The target was a (2Fe-2S) ferredoxin domain-containing protein from Microbacterium sp.

Target sequence: MTPAAVLSAHAWNSITGKCACGGWEGNRVDHGAHQIEQLKARGWVIEPARISILCPVQDCQWVPSTPPMLHPAIEMANHLVDAHNATRQRA

Starting minibinder sequence: QNYPPHFFRLPMEDGKTIRGIAQAIPSKDDPNLVNIVIILQEEGAKNILVVEVDDPKVESEEDALAVALKHAVKAAEEFLKELKQ

Here is the predicted structure of the unmutated complex.
Amino acid sequence: MTPAAVLSAHAWNSITGKCACGGWEGNRVDHGAHQIEQLKARGWVIEPARISILCPVQDCQWVPSTPPMLHPAIEMANHLVDAHNATRQRA
Amino acid sequence: QNYPPHFFRLPMEDGKTIRGIAQAIPSKDDPNLVNIVIILQEEGAKNILVVEVDDPKVESEEDALAVALKHAVKAAEEFLKELKQ
């Protein structure tokens, strides 16, 4: 099952107040955790980036600011565009 | 509210793996929105894509993560389609 199919099968149904899977009930604000657990149950890795966010480019030694000056994903995105010509899209 | 970034690694169809980082960031321009920053790379490949999306603000960290991952999955599927060309 693709990641997109998992998220669709576990979409929030606001009319019933339940997950579309039929097997989870709870507050709307807790439903995101249920979706994350379903992705993890299918072998996907999803972890907080509590340690260093490292540049994925081989041999690049860039590290984020210490202490961080911007949100870490913004710092990484700016670095990738500036140093590695990564493509930036706005969806 | 500050939502932490998350590392993700998604096995996709055809044996490829997309890895990346996603973070939902409060919008500076609209307090009812979050800006979701997504960084994508196929494992072993050089091409890197940065995607930014605005989405309605959510009330919990887990909900913000789920929304960010939904966008990341969509972006990863589209990214793989473009690489096959």

All structures and changes in binding described here came from computation, not from experiment.

The first candidate carried the binder replacements R9→K and I25→V, which were predicted to be tolerated. K9, in the first strand, kept arginine's backbone hydrogen bond and packing with target V45. In the second strand, V25 still reached target H71 and I74 despite being shorter. The starting design remained the reference.

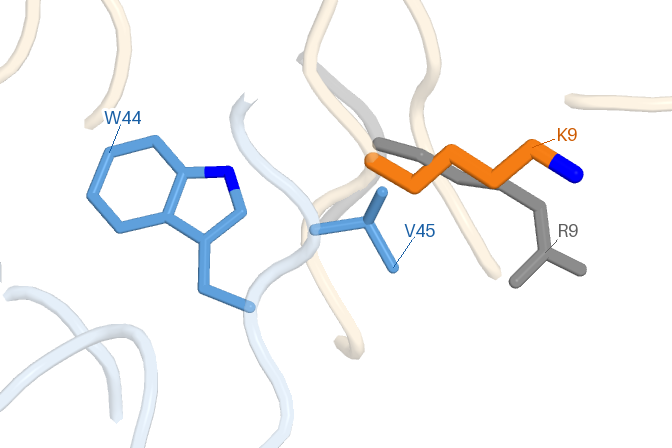
R9→K is shown beside target W44 and V45, with the old side chain gray, the new one orange and target residues blue. Each close-up shows one of several predicted models, with close polar atoms joined by dashes; the text goes by what most predictions agree on, which may be fewer bonds.

With L10→M and A66→L, the binder was predicted to bind better. In the first strand, L10 had touched target W44, and the flexible methionine reached P3 as well. On the helix, leucine traded alanine's contact with target G32 for one with Q35. Added nonpolar contact may have outweighed the loss of hydrogen bonds elsewhere, though neither replacement was tested alone. This candidate became the reference.

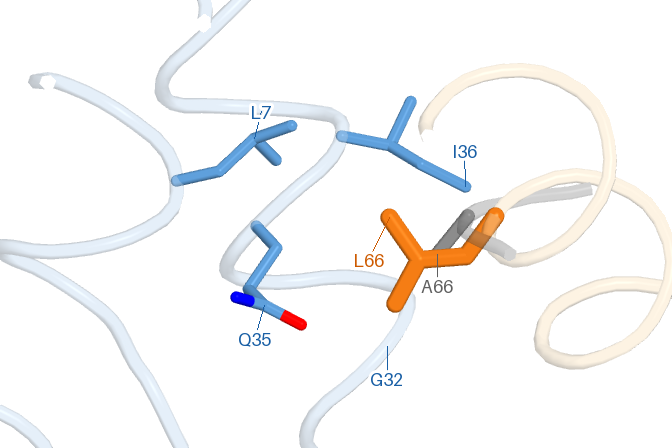
A66→L is shown with target L7, G32, Q35 and I36.

Combining F8→R, M10→Q, I21→F and E52→R was predicted to be severely damaging, and the binder could not be placed reliably. In the reference, F8 and M10 had rested on target W44, I21 had touched target I53, and E52 had formed a salt bridge with target R88. Polar groups beside the tryptophan, extra bulk at 21 or the reversed charge could each have contributed. All were discarded.

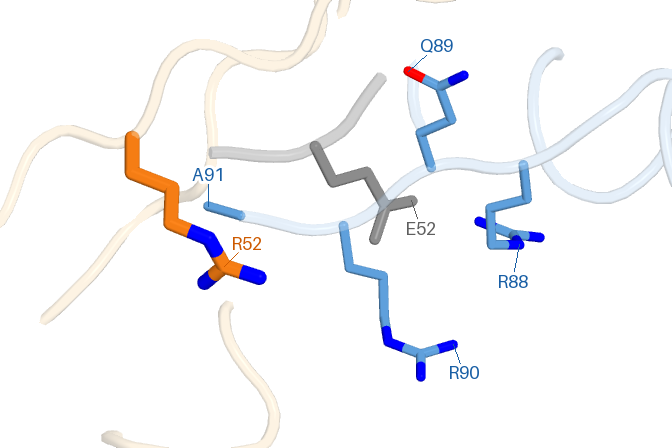
E52→R is shown near target R88, Q89, R90 and A91, with the candidate laid onto the reference pose.

Predicted binding was essentially unchanged by H6→Y, R19→N, Q41→F and L66→E. Tyrosine, another flat ring, took over histidine's packing on target E47 and P48. N19 lost a marginal contact with target P56, while F41 settled against that proline. E66 exchanged packing on target Q35 for a salt bridge with R28. Gains and losses may have cancelled, and the reference stayed.

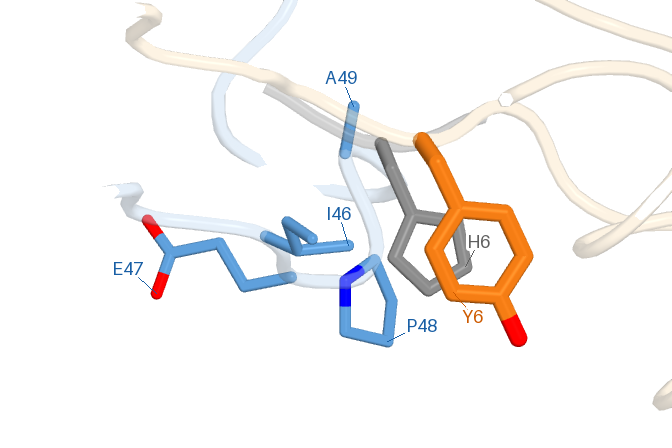
H6→Y is shown with target I46, E47, P48 and A49.

The pair P5→M and L65→M was predicted to be tolerated. In the loop before the first strand, M5 preserved proline's contacts with target A49, I53 and P72 and added A73. On the helix, however, M65 lost leucine's hold on target I36 and I46. Neither was kept.

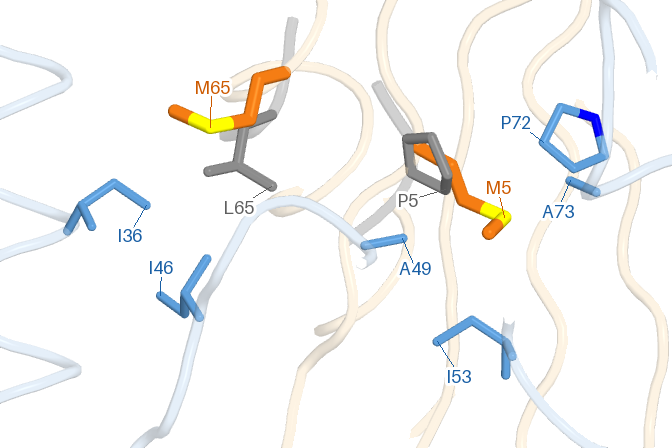
P5→M and L65→M are shown with target I36, I46, A49, I53, P72 and A73.

A candidate bearing P5→M, F7→P, R9→K and L69→I was predicted to bind about as well as the reference, which it did not displace. The backbone hydrogen bond at position 5 shifted from target A49 to R50. P7 left phenylalanine's partners, target A49 and I53, for E47 and R50. K9 lost its packing on target V45, and helix residue I69 added target W44 to I46. Backbone bonds to target E47 and V45 survived, perhaps explaining why so much rearrangement mattered so little.

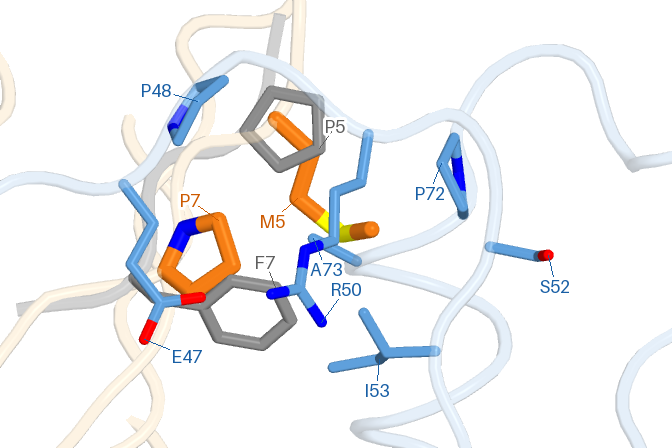
P5→M and F7→P are shown with target E47, P48, R50, S52, I53, P72 and A73.

L66→M with L69→A was predicted to be neutral. M66 lay against target G32 and I36 instead of Q35, and A69 touched target W44 instead of I46. This face of the binder helix seemed able to accommodate a smaller residue by finding other nonpolar partners. The reference was retained.

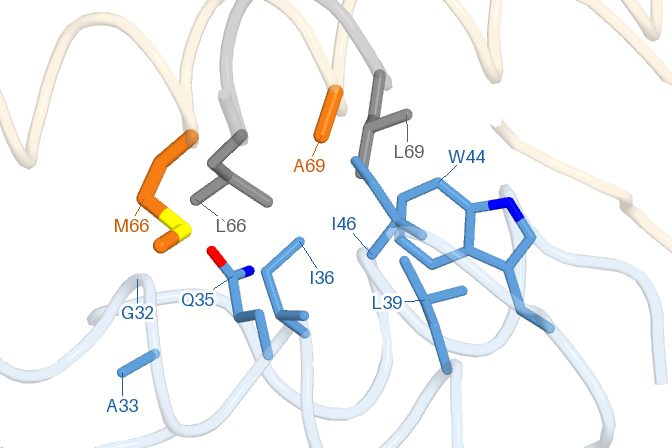
L66→M and L69→A are shown with target G32, A33, Q35, I36, L39, W44 and I46.

The binder was predicted to bind worse with Q23→V and V50→S, and both were dropped. Q23, in the second strand, had hydrogen-bonded to the backbone of target A73, which valine's side chain cannot do. In the fourth strand, S50 lost valine's packing on target A77 and R88 and its backbone bond to T87. Serine is small, polar and less inclined to form strands, so either replacement offered a plausible cause.

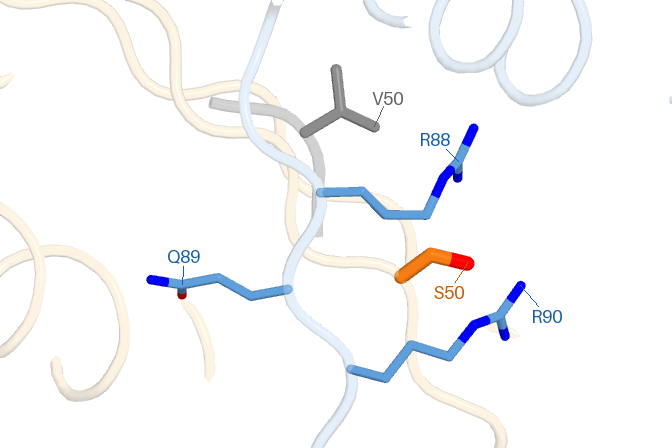
V50→S is shown near target R88, Q89 and R90, with the old binder laid onto the new pose.

E13→N and I21→V made no appreciable difference to predicted binding. Loop residue N13 touched target T2 as glutamate had, suggesting that the charge was dispensable. V21 only grazed target I53, where isoleucine had packed, at little apparent cost. The reference stood.

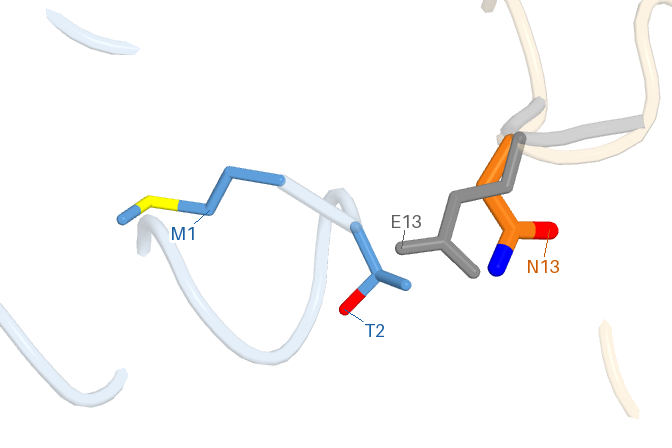
E13→N is shown with target M1 and T2.

R9→K together with K74→E was predicted to be tolerated. Lysine again reproduced arginine's contacts with target V45. Binder position 74, on the helix, made no lasting contact with either charge, which probably explained the indifference to its reversal. Neither replacement was adopted.

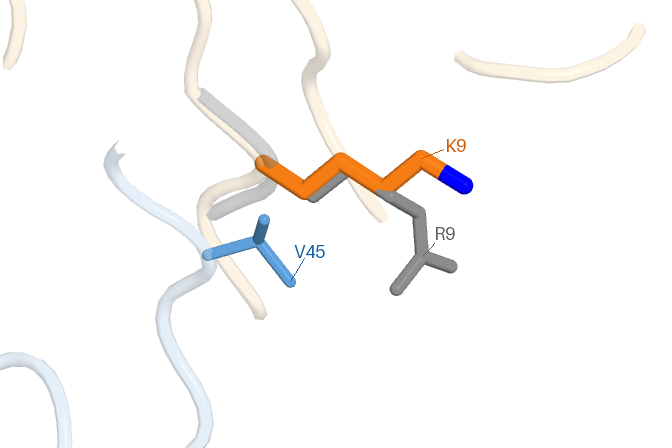
R9→K is shown beside target V45.

The candidate with E52→D and L69→A was predicted to bind much like the reference, and was set aside. Aspartate, shorter but still negative, kept the salt bridge to target R88 and the backbone bonds to Q89 and A91. A69 gave up leucine's firm contact with target I46, again without an evident penalty.

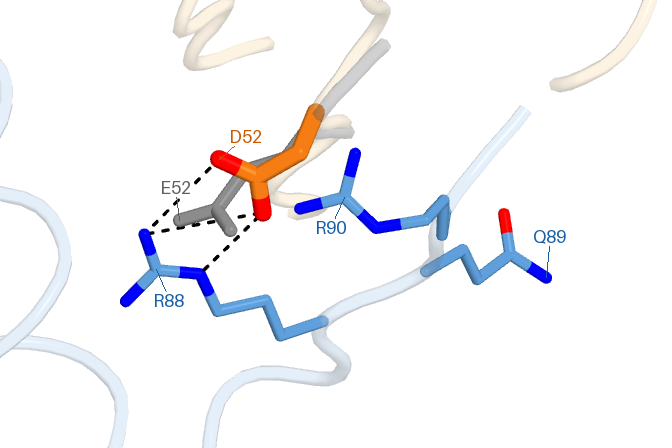
E52→D is shown with target R88, Q89 and R90.

The replacements R9→T, V51→Y, L65→I and V73→A were together predicted to be advantageous. Threonine, which suits strands, kept the contacts with target V45 and added a side-chain hydrogen bond to its backbone. Y51 spread over target Q89 and A91, where valine had only brushed Q89. The helix gave up some packing: I65 retained target I46 but not I36, and A73 retained target P3 but not A4 or W44. The strand contacts were a likely source of the gain, although no replacement was isolated. This became the reference.

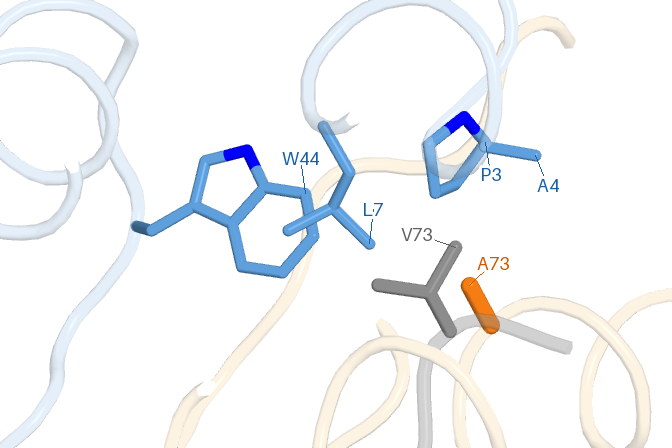
V73→A is shown with target P3, A4, L7 and W44.

H6→M and F8→Y, both in the first strand, were predicted to be damaging. M6 still packed on target E47 and P48, and Y8, like phenylalanine, scarcely reached target V45. Binder D63 lost a salt bridge with target R28 while binder E59 gained one, so the contacts did not clearly explain the decline. The reference was unchanged.

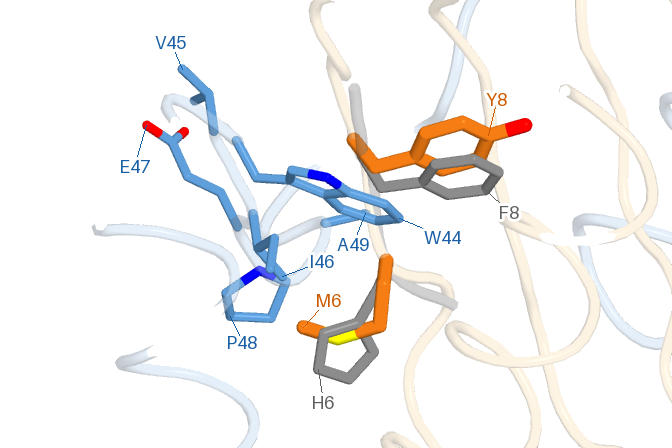
H6→M and F8→Y are shown with target W44, V45, I46, E47, P48 and A49.

Introducing N35→Y and L69→F gave a candidate predicted to bind worse, and it was not kept. In the third strand, Y35 packed on target I74 and R90, where asparagine had hardly made contact. F69 had the same partners as leucine, target W44 and I46, but binder E62 lost target G32 and binder D63 lost target R28. The larger ring may have disturbed the seating of the helix.

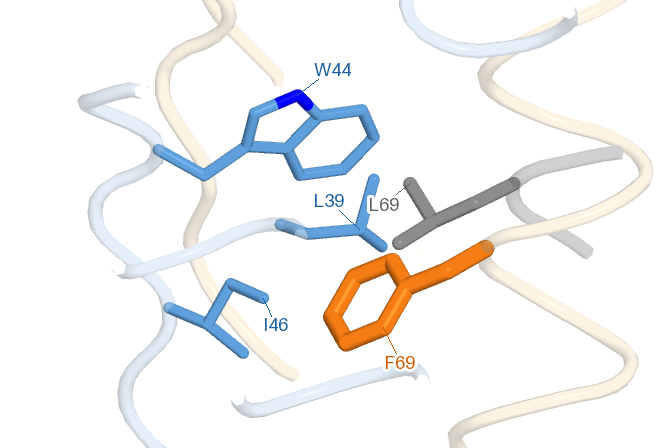
L69→F is shown with target L39, W44 and I46.

Paired instead with E61→F, L69→F was again predicted to be damaging. Helix residue F61 lost glutamate's faint contact with target P48, F69 remained against target W44 and I46, and binder Y51 lost target Q89. Since isoleucine and alanine had been tolerated at 69, the repeated decline suggested a limit on bulk, though phenylalanine was never tested alone. The reference stayed.

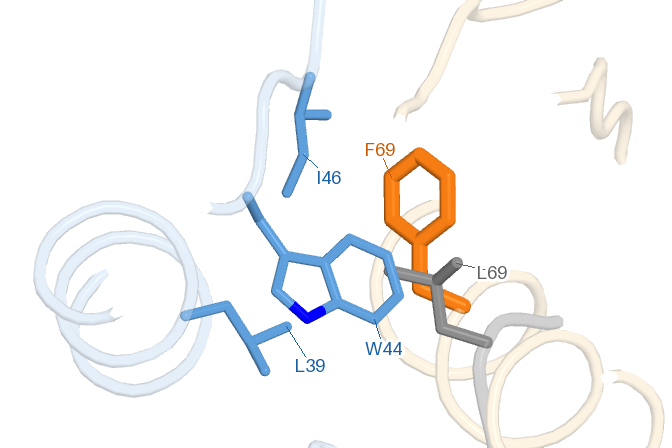
L69→F, from the candidate containing E61→F, is shown with target L39, W44 and I46.

A22→I with E62→I was predicted to bind better, and this candidate became the reference. Position 22, in the second strand, made no steady target contact before or after. Helix residue I62 kept target G32 but lost I36, while binder N2 and P5 gained target L70 and I53, respectively. These contacts did not fully explain the gain. Isoleucine may have steadied the strand at 22, or suited the surface near target G32 better than a charged group at 62.

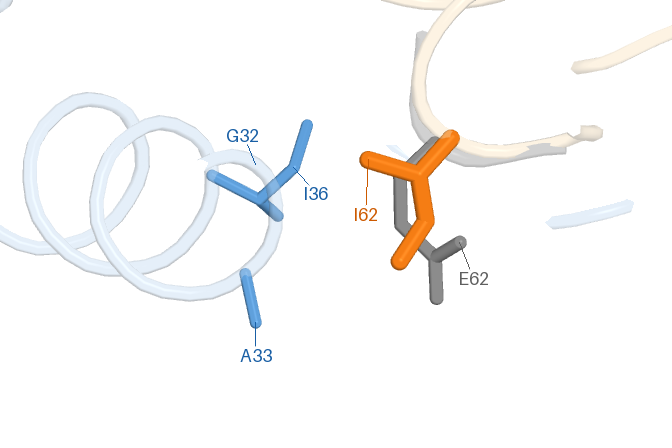
E62→I is shown with target G32, A33 and I36.

The neighbouring replacements A24→P and I25→F were predicted to be tolerated. Position 24 stayed out of contact, and F25 packed on target H71 and I74 just as isoleucine and valine had. That patch appeared to accept nonpolar side chains of quite different sizes. The reference was retained.

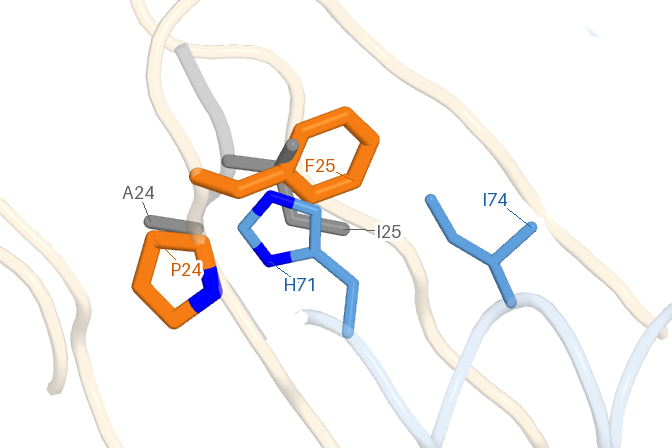
I25→F and A24→P are shown with target H71 and I74.

With T9→S, Q23→I, E52→R and I62→L, the binder was predicted to bind worse. S9 lost threonine's side-chain hydrogen bond to target V45, and I23 lost glutamine's bond to target A73. R52 kept its backbone bonds but gave up salt bridges with target R88 and R90, placing positive charge beside R90. L62 added target A33 to G32. Repulsion and lost polar contacts were plausible causes, consistent with the earlier changes at 23 and 52. None of these replacements was carried forward.

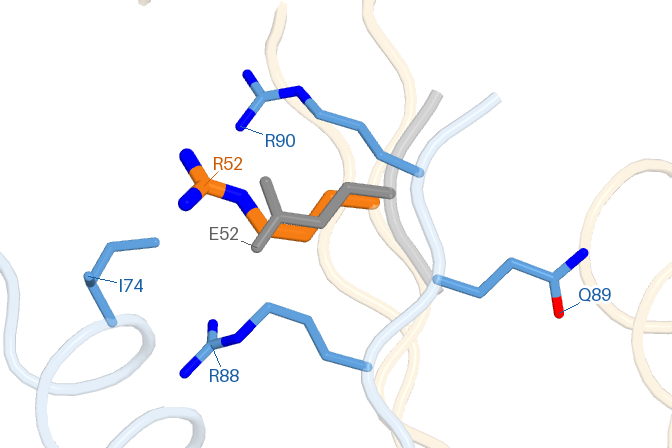
E52→R is shown with target I74, R88, Q89 and R90.

I39→E and A73→H were predicted to be strongly damaging and were discarded. From the third strand, I39 had packed on target M76, A77 and L80, whereas glutamate held none of them. A charged group is costly to bury against such a nonpolar surface. Binder H73 added target T2 and W44 to P3, but its bulk may also have interfered, so the blame could not be assigned to one replacement.

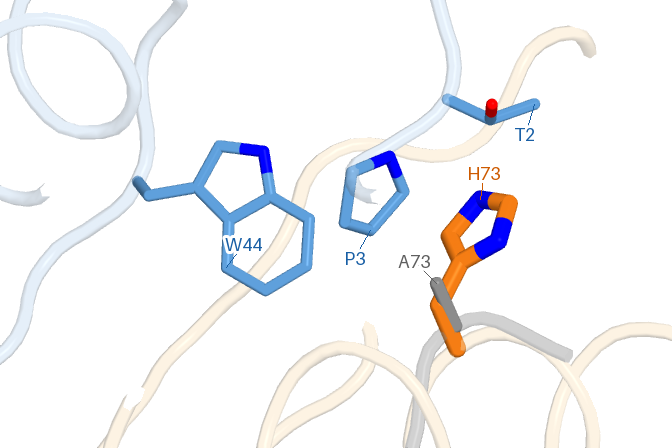
A73→H is shown near target T2, P3 and W44, with the old binder laid onto the new pose.

The best design was the reference established by A22→I and E62→I, which also carried R9→T, L10→M, V51→Y, L65→I, A66→L and V73→A. It was predicted to bind far better than the starting design, with a confidently modelled interface.

Final sequence: QNYPPHFFTMPMEDGKTIRGIIQAIPSKDDPNLVNIVIILQEEGAKNILVYEVDDPKVESEIDAILVALKHAAKAAEEFLKELKQ

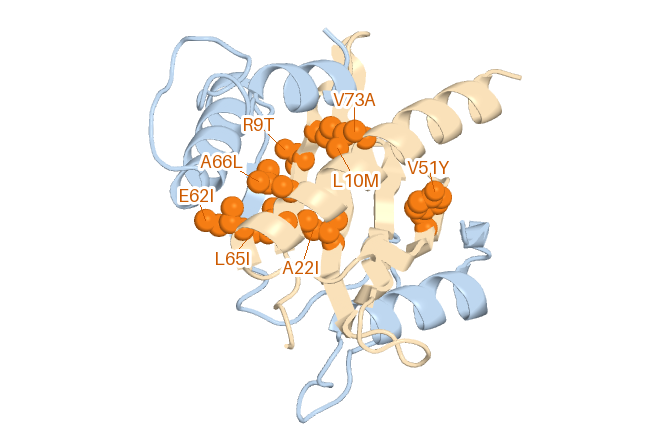
The final complex is shown with the target pale blue, the binder pale orange and side chains that differ from the start as orange spheres.

Overall, the predictions favored a binder that paired backbones with two target segments: binder 5, 7 and 9 with target A49, E47 and V45, and binder 48, 50 and 52 with target T87, Q89 and A91. Around these bonds they favored nonpolar side chains at binder 39 and 50, facing the target helix around A77, and at binder 10, against target P3 and W44. The preferred polar groups were glutamine at 23 for the backbone of target A73 and an acid at 52 for target R88 and R90. Threonine at 9, tyrosine at 51 and isoleucines at 22 and 62 belonged to improved candidates, although their individual shares remained unknown.

The binder helix was best served by aliphatic side chains at 62, 66 and 69 and a small one at 73, with considerable latitude at 66, as at strand position 25. The predictions argued against positive charge at 52, negative charge at 39, serine at 50, loss of the hydrogen-bonding side chain at 23, and bulky rings at 69 or 73, each judged only in combination with other replacements.